Side-chain preferences of a minibinder against a Marinobacter PAS domain

The surface covered by the binder was a largely hydrophobic face of β-sheet, bordered by charged residues, on a PAS domain-containing protein from Marinobacter. All structures and effects described here were computed, and none was confirmed by experiment.

Target sequence: MQLLQQKDFKALVDNHPRAIMLSTTEPRIAYVNRMFRAVTGYQADEVLGEAPSLLSSGMHSSEFYQAMWDSIDHQGRWEGLIWNRRKNGETYPQWLTIYPVEHDDRRFYAGVFMDVGDITAGDERLASLAYYDPLTELPNRSLF

Starting binder sequence: MTMTVSEFLEELRKDVDDIEALDEDLGELLSAMVSNGLLTEEEAGEIVIEVRESFLEDIKERRRR

This is the structural model for those sequences.
């Protein structure tokens, strides 16, 4: 079941409407689509110009974010399960893919995600993959 | 491996089933890219044409199957 879990998430994302966020390199949120608004509970005017860390649950360690950033830098993407927080304060798991996107020498980041709360509610193992360790938590330069 | 804008938009369009939904999503995305200096208006116009043509061909292929 171990390797199939990531494959099952990817197949689910490919078959469902996806939330989209674009971020400048500062970072600042530049665009969010309809599904982003439905999943997070934020309207566009509440998040445009804000840092993507607005969406953070606080449950992930600085090591988690450093590994994510390293993957983006070295592999050209990151894909995985992350716990974020809705406007109403509820934490929830999302399957997130992050791409750096370029045109000539101009760059931005795209985050594409799906709310997978129904799936992880029945699987405590998947829910525990996003463990927060407050003893090792350090500020990170990039959050989604 | 960093994606181009066109590659990213091609990845997103595969979830869209009709041209009107595609036009709305592309319009919002490309406007945001222009406003933030990622693209010029001319570049965005060229990209939207390419993506719409690719979408129409993909829809024709899907319906032939």
């Amino acid at each position: 079941m171990q390797l199939l879990q990531q494959k099952d998430f990817k197949a689910l994302v490919d078959n469902h409407p996806r939330a989209i966020m674009l971020s400048t390199t500062e970072p600042r949120i530049a665009y969010v689509n309809r599904m982003f608004r439905a999943v997070t509970g934020y309207q566009a005017d509440e998040v445009l110009g804000e840092a993507p860390s607005l969406l953070s649950s606080g449950m992930h360690s600085s090591e988690f974010y450093q590994a994510m950033w390293d993957s983006i830098d070295h592999q050209g993407r990151w894909e995985g399960l992350i716990w974020n927080r809705r406007k109403n304060g509820e934490t929830y798991p999302q399957w997130l893919t992050i791409y750096p996107v370029e045109h000539d020498d101009r760059r931005f980041y795209a985050g594409v995600f799906m709310d997978v709360g129904d799936i992880t509610a029945g699987d405590e193992r998947l829910a525990s993959l996003a463990y927060y360790d407050p003893l090792t938590e350090l500020p990170n330069r990039s959050l989604f | 491996m960093t994606m181009t804008v066109s590659e990213f938009l091609e990845e997103l369009r595969k979830d869209v089933d009709d041209i009107e939904a595609l036009d709305e999503d592309l319009g919002e995305l490309l406007s945001a890219m222009v406003s933030n200096g990622l693209l010029t208006e001319e570049e965005a116009g060229e990209i939207v044409i390419e993506v719409r043509e690719s979408f129409l061909e993909d829809i024709k292929e899907r319906r032939r199957r």

The binder had three helices. Its N-terminal residues paired, backbone to backbone, with target Pro100 and Glu102. Its first two helices laid Phe8, Leu12, Leu29 and Met33 across the sheet, and the following loop and third helix reached target His103 and Arg106. Substitutions are named by binder position, and each mutant was made from, and compared with, the best design so far.

With Thr2Pro, predicted affinity rose. Threonine had touched target Pro100, Val101 and Glu102 and hydrogen-bonded to Arg107, whereas proline kept only Pro100 and Glu102. The contacts did not explain the gain, although proline may have stiffened the terminus in a shape suited to strand pairing. Pro2 was carried forward.

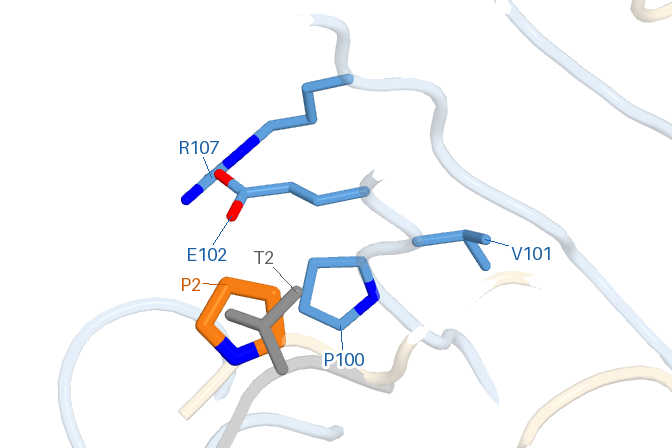
Thr2Pro beside target Pro100, Val101, Glu102 and Arg107, with the old side chain in gray, the new in orange and target residues in blue. Here and below, any dashes link polar atoms that lie close in one sampled model; the description keeps to bonds found in a majority of the models.

Leu38Lys caused a large fall in predicted affinity. This loop leucine had rested against target Arg106, Arg107 and Phe108, and the mutant could not be placed reliably. A positive charge was probably unwelcome beside the arginines.

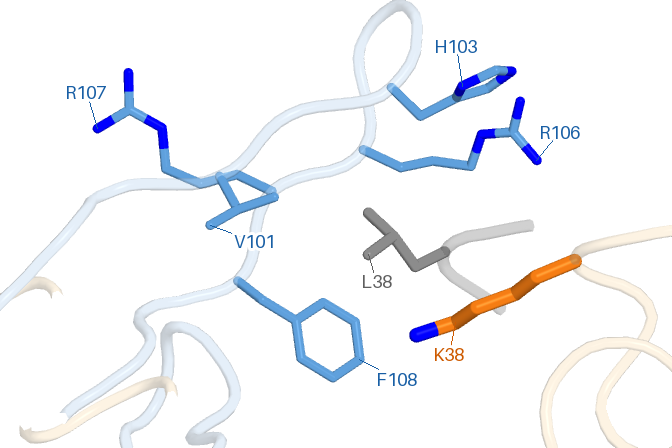
Leu38Lys, overlaid on the earlier pose, near target Arg106, Arg107 and Phe108.

After Leu29Trp, predicted affinity fell sharply. Leucine in the second helix had fitted against target Leu22 and Tyr31. No dependable binding mode emerged with tryptophan, suggesting that the indole was too large for this space.

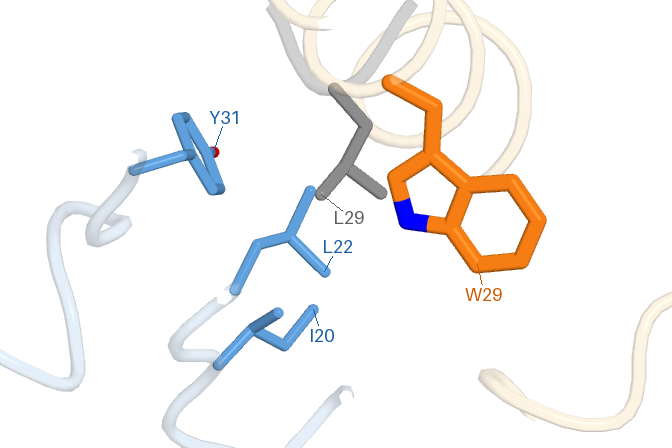
Leu29Trp, overlaid on the earlier pose, with target Ile20, Leu22 and Tyr31.

Combining Asp15Val, Glu28Gln and Leu38Gly lowered predicted affinity greatly. Asp15 had grazed target Arg18, Glu28 had hydrogen-bonded to Tyr31, and Leu38 had covered Phe108. The mutant's position was uncertain, and the loss of acidic groups could not be separated from that of the leucine side chain.

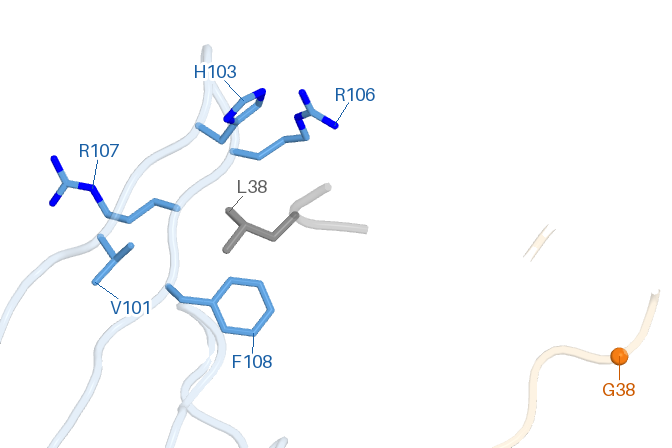
Leu38Gly, overlaid on the earlier pose, near target Arg106, Arg107 and Phe108.

Val48Asn raised predicted affinity. Neither residue at this third-helix position made a lasting contact with the target, so the interface offered no explanation. Asn48 was retained.

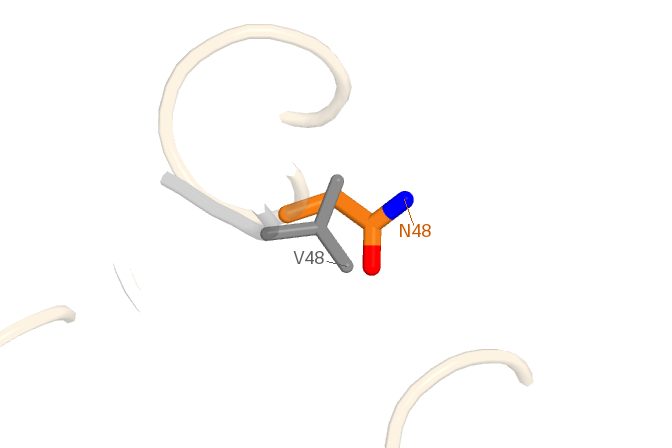
Val48Asn, with no target residue near enough to be drawn.

For Met1Pro, Phe8Tyr and Leu39Met together, predicted affinity fell steeply. Met1 had only brushed the target and Leu39 had touched His103, while Phe8 had sat among target Leu22, Tyr99, Val101, Ala110 and Val112. A hydroxyl could be costly in that nonpolar setting, but the mutant had no reliable pose and tyrosine was not tested alone.

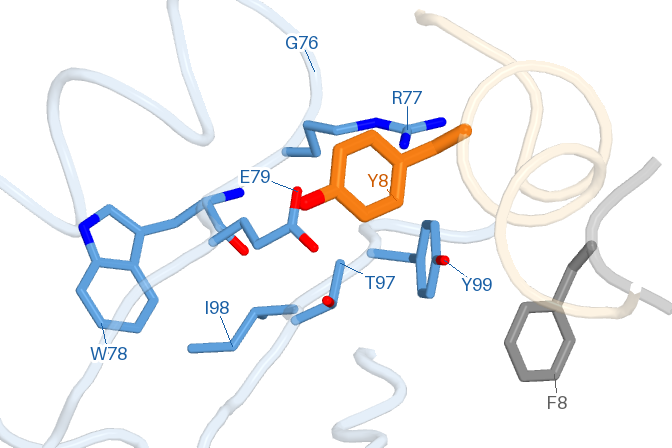
Phe8Tyr, overlaid on the earlier pose, with target residues including Arg77, Trp78 and Tyr99.

The mutant carrying Asp25Phe, Asn36Phe and Leu38Phe showed a rise in predicted affinity. Position 25 exchanged a hydrogen bond to target Asn33 for a glancing contact with Ile20. Asn36 had touched only target Ala30, but Phe36 also reached Leu22 and Phe108. Phe38 kept the backbone hydrogen bond to target Arg106 and extended to Glu102, His103 and Arg107. Elsewhere, binder Asp15 gained a salt bridge with target Arg18. Broader coverage of the sheet plausibly helped, and all three substitutions were kept.

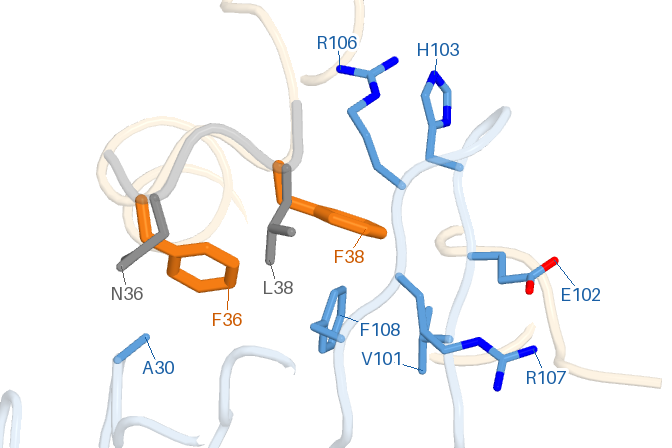
Leu38Phe and Asn36Phe with target Ala30, His103, Arg106 and Phe108.

Met3Lys, Glu11Lys and Leu39Phe brought a large fall in predicted affinity. Met3 and Glu11 had both leaned on target Tyr99, and Leu39 on His103. The complex could no longer be modelled with confidence, perhaps because of the added positive charge or the extra bulk beside the histidine.

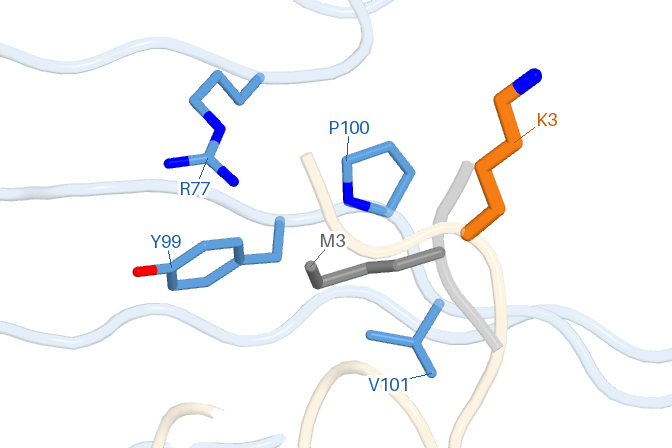
Met3Lys, overlaid on the earlier pose, near target Arg77, Tyr99 and Pro100.

When Met3Trp, Val5Ile and Phe38Pro were introduced, predicted affinity rose. Trp3 preserved the strand pairing and the contact with target Tyr99, and added a hydrogen bond to the Gly76 backbone. Valine had touched target Val101, and the larger Ile5 also reached His103 and Phe108. Pro38 covered less than phenylalanine, but still met target Phe108 and held the backbone bond to Arg106. Binder Leu29 gained contacts with target Ile20 and Leu22, and Phe36 with Thr24, suggesting a better-seated second helix. This became the best design so far.

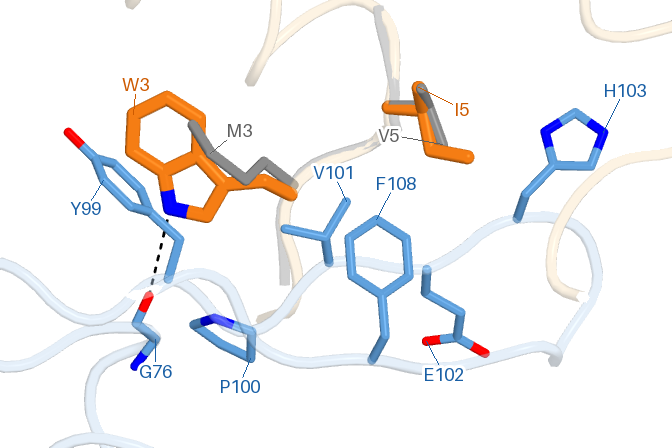
Met3Trp and Val5Ile with target Gly76, Tyr99, Val101, His103 and Phe108.

Pro2Ala, Trp3Met and Pro38Phe together lowered predicted affinity sharply. Alanine kept the contacts of Pro2, but methionine lost the bond to target Gly76. Phe38 spread over more of the target, while binder Leu29 lost Leu22 and Phe36 lost Thr24. More contact at one position thus did not guarantee a better interface.

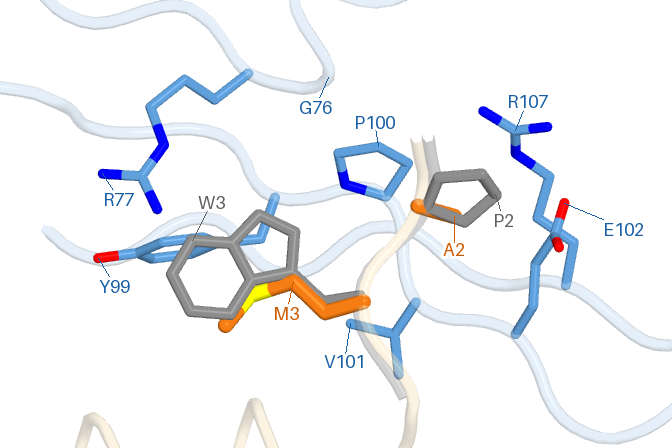
Trp3Met and Pro2Ala with target Gly76, Tyr99, Pro100 and Glu102.

With Pro38Phe alone, the fall in predicted affinity was large. Both residues met target Arg106 and Phe108, but binder Leu12, Glu28 and Leu29 lost packing against Ile20, Tyr31 and Leu22, respectively. Proline therefore mattered in this background, possibly by shaping the loop so that the helices lay closely on the sheet.

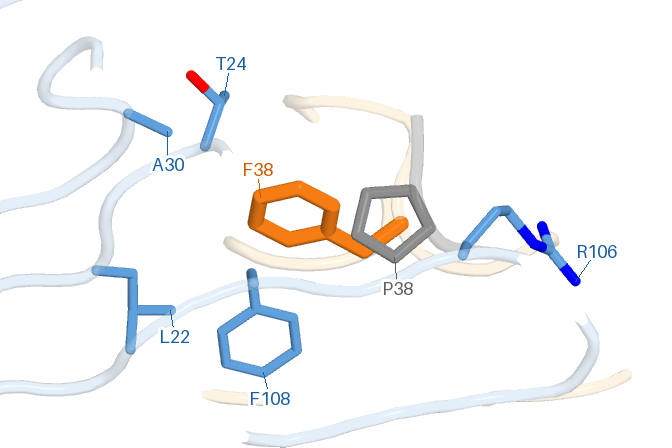
Pro38Phe with target Leu22, Thr24, Ala30, Arg106 and Phe108.

The combination of Met1Arg, Ile5Phe and Ala32Ile made predicted affinity fall steeply. Met1 had skimmed target Gly76, Ile5 had nestled against Val101, His103 and Phe108, and Ala32 had faced Tyr31. No trustworthy pose was found, and enlarging either Ile5 or Ala32 could have crowded the interface.

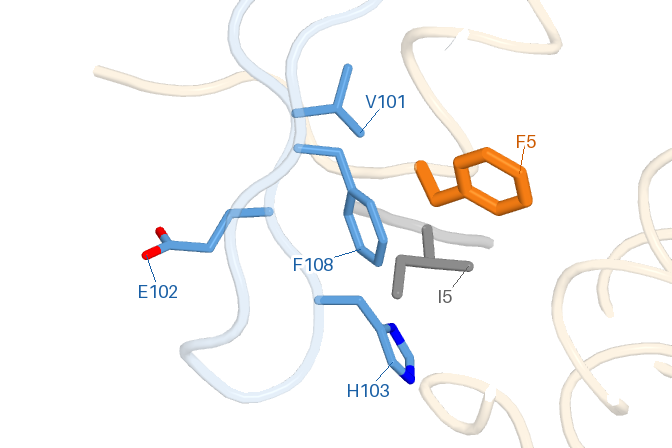
Ile5Phe, overlaid on the earlier pose, with target Val101, His103 and Phe108.

Under Pro2Ala, Trp3Met and Ser35Glu, predicted affinity fell greatly. Position 2 kept its contacts and position 35 had no persistent ones before or after, but the bond to target Gly76 vanished, as did the contact of binder Leu29 with Leu22. Since Pro38 remained, the result hinted that the N-terminal pair mattered too, although an effect of Glu35 was not excluded.

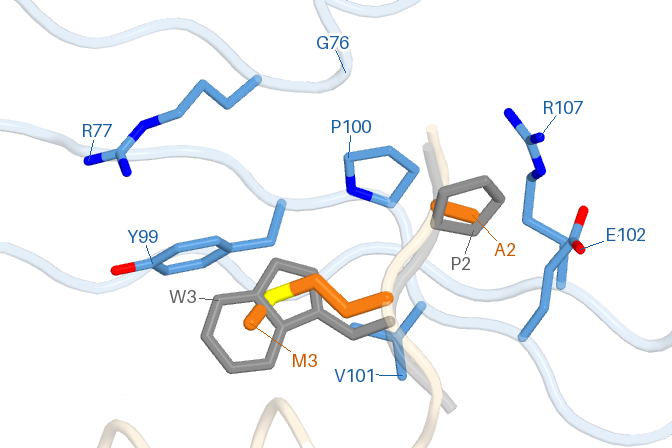
Trp3Met and Pro2Ala near target Gly76, Arg77, Tyr99 and Pro100.

Phe8Leu, Phe25Asn and Leu39Val produced a sharp fall in predicted affinity. Phe8 had spanned target Leu22, Tyr99, Val101 and Ala110, Phe25 had grazed Ile20, and Leu39 had touched His103. Each replacement removed nonpolar surface, which may explain why the mutant lacked a well-defined pose.

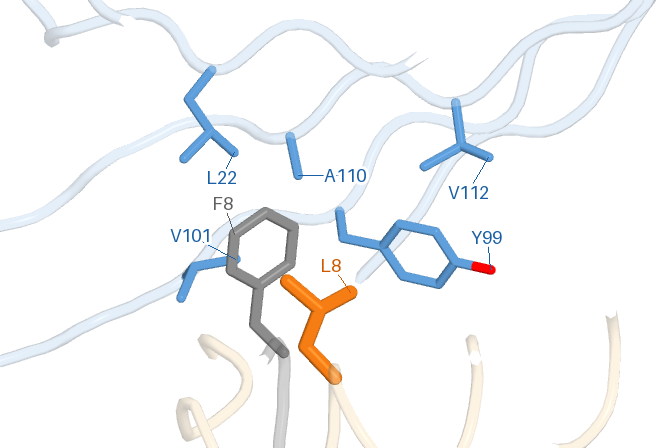
Phe8Leu, overlaid on the earlier pose, with target Leu22, Tyr99, Val101 and Ala110.

On substituting Glu28Trp, predicted affinity fell. Glutamate had both lain against target Tyr31 and hydrogen-bonded to it, whereas tryptophan kept only the packing. The larger ring apparently did not compensate for the lost polar interaction.

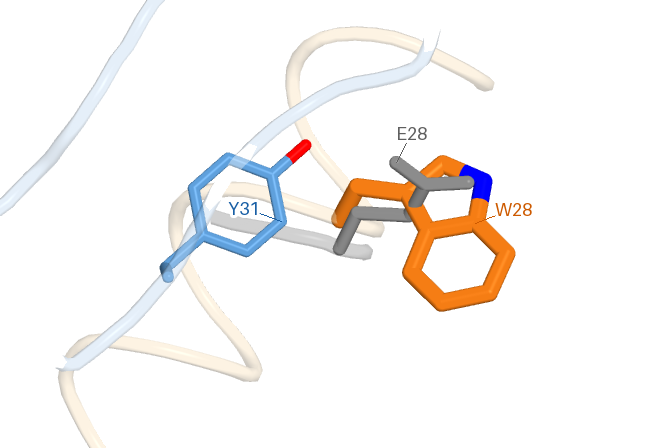
Glu28Trp beside target Tyr31.

Pro2Ala, Trp3Ile and Leu29Lys led to a large fall in predicted affinity. Pro2 and Trp3 had lain along the target strand at Pro100, and Leu29 against Ile20, Leu22 and Tyr31. The mutant's placement was unresolved. Isoleucine could not supply the indole's hydrogen bond, and lysine would have brought charge onto a hydrophobic patch, so either may have contributed.

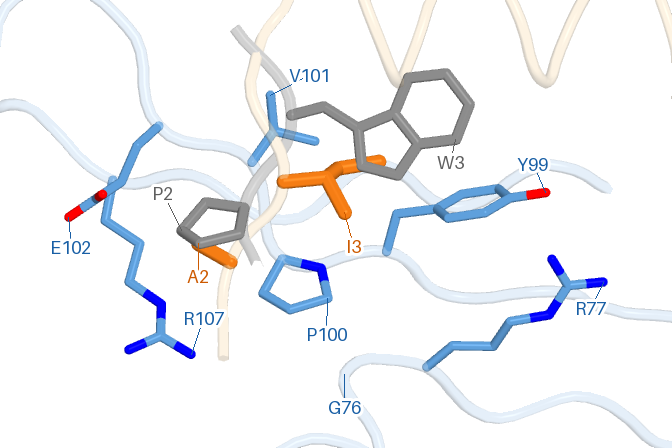
Trp3Ile and Pro2Ala, overlaid on the earlier pose, with target Gly76, Tyr99 and Pro100.

The best design overall differed from the start by Thr2Pro, Met3Trp, Val5Ile, Asp25Phe, Asn36Phe, Leu38Pro and Val48Asn. Its predicted affinity was far higher, and its interface was modelled with confidence.

Final binder sequence: MPWTISEFLEELRKDVDDIEALDEFLGELLSAMVSFGPLTEEEAGEINIEVRESFLEDIKERRRR

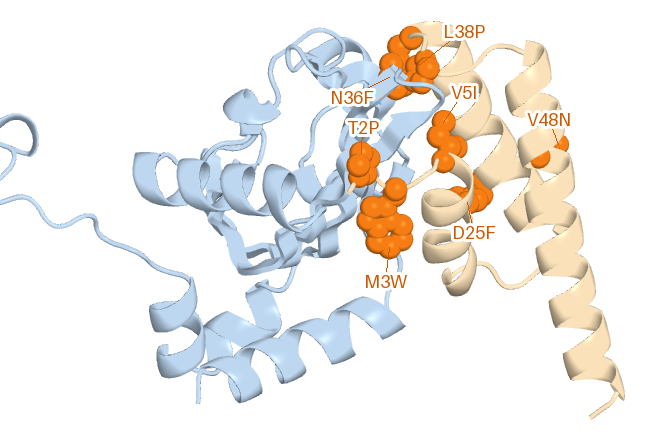
The whole final complex, with the target in pale blue, the binder in pale orange and side chains differing from the start as orange spheres.

The predictions favored a binder that covered the sheet with closely fitted hydrophobic side chains: Ile5 by target Val101, Phe8 between Leu22 and Tyr99, Leu12 and Leu29 by Ile20, and Met33 and Phe36 by Leu22 and Phe108. At the edges they favored strand pairing preceded by Pro2, a tryptophan at position 3 bonding to target Gly76, a hydrogen-bonding glutamate at 28 beside Tyr31, and proline at 38. Binder Asp15 and Glu43 supplied salt bridges to target Arg18 and Arg106.

Single substitutions argued against tryptophan at 28 or 29, lysine at 38, and phenylalanine at 38 once the surrounding residues had changed. Combined substitutions suggested, less firmly, keeping Phe8, Ala32 and Leu39, and avoiding extra bulk at 5 or positive charge at 3, 11 and 29.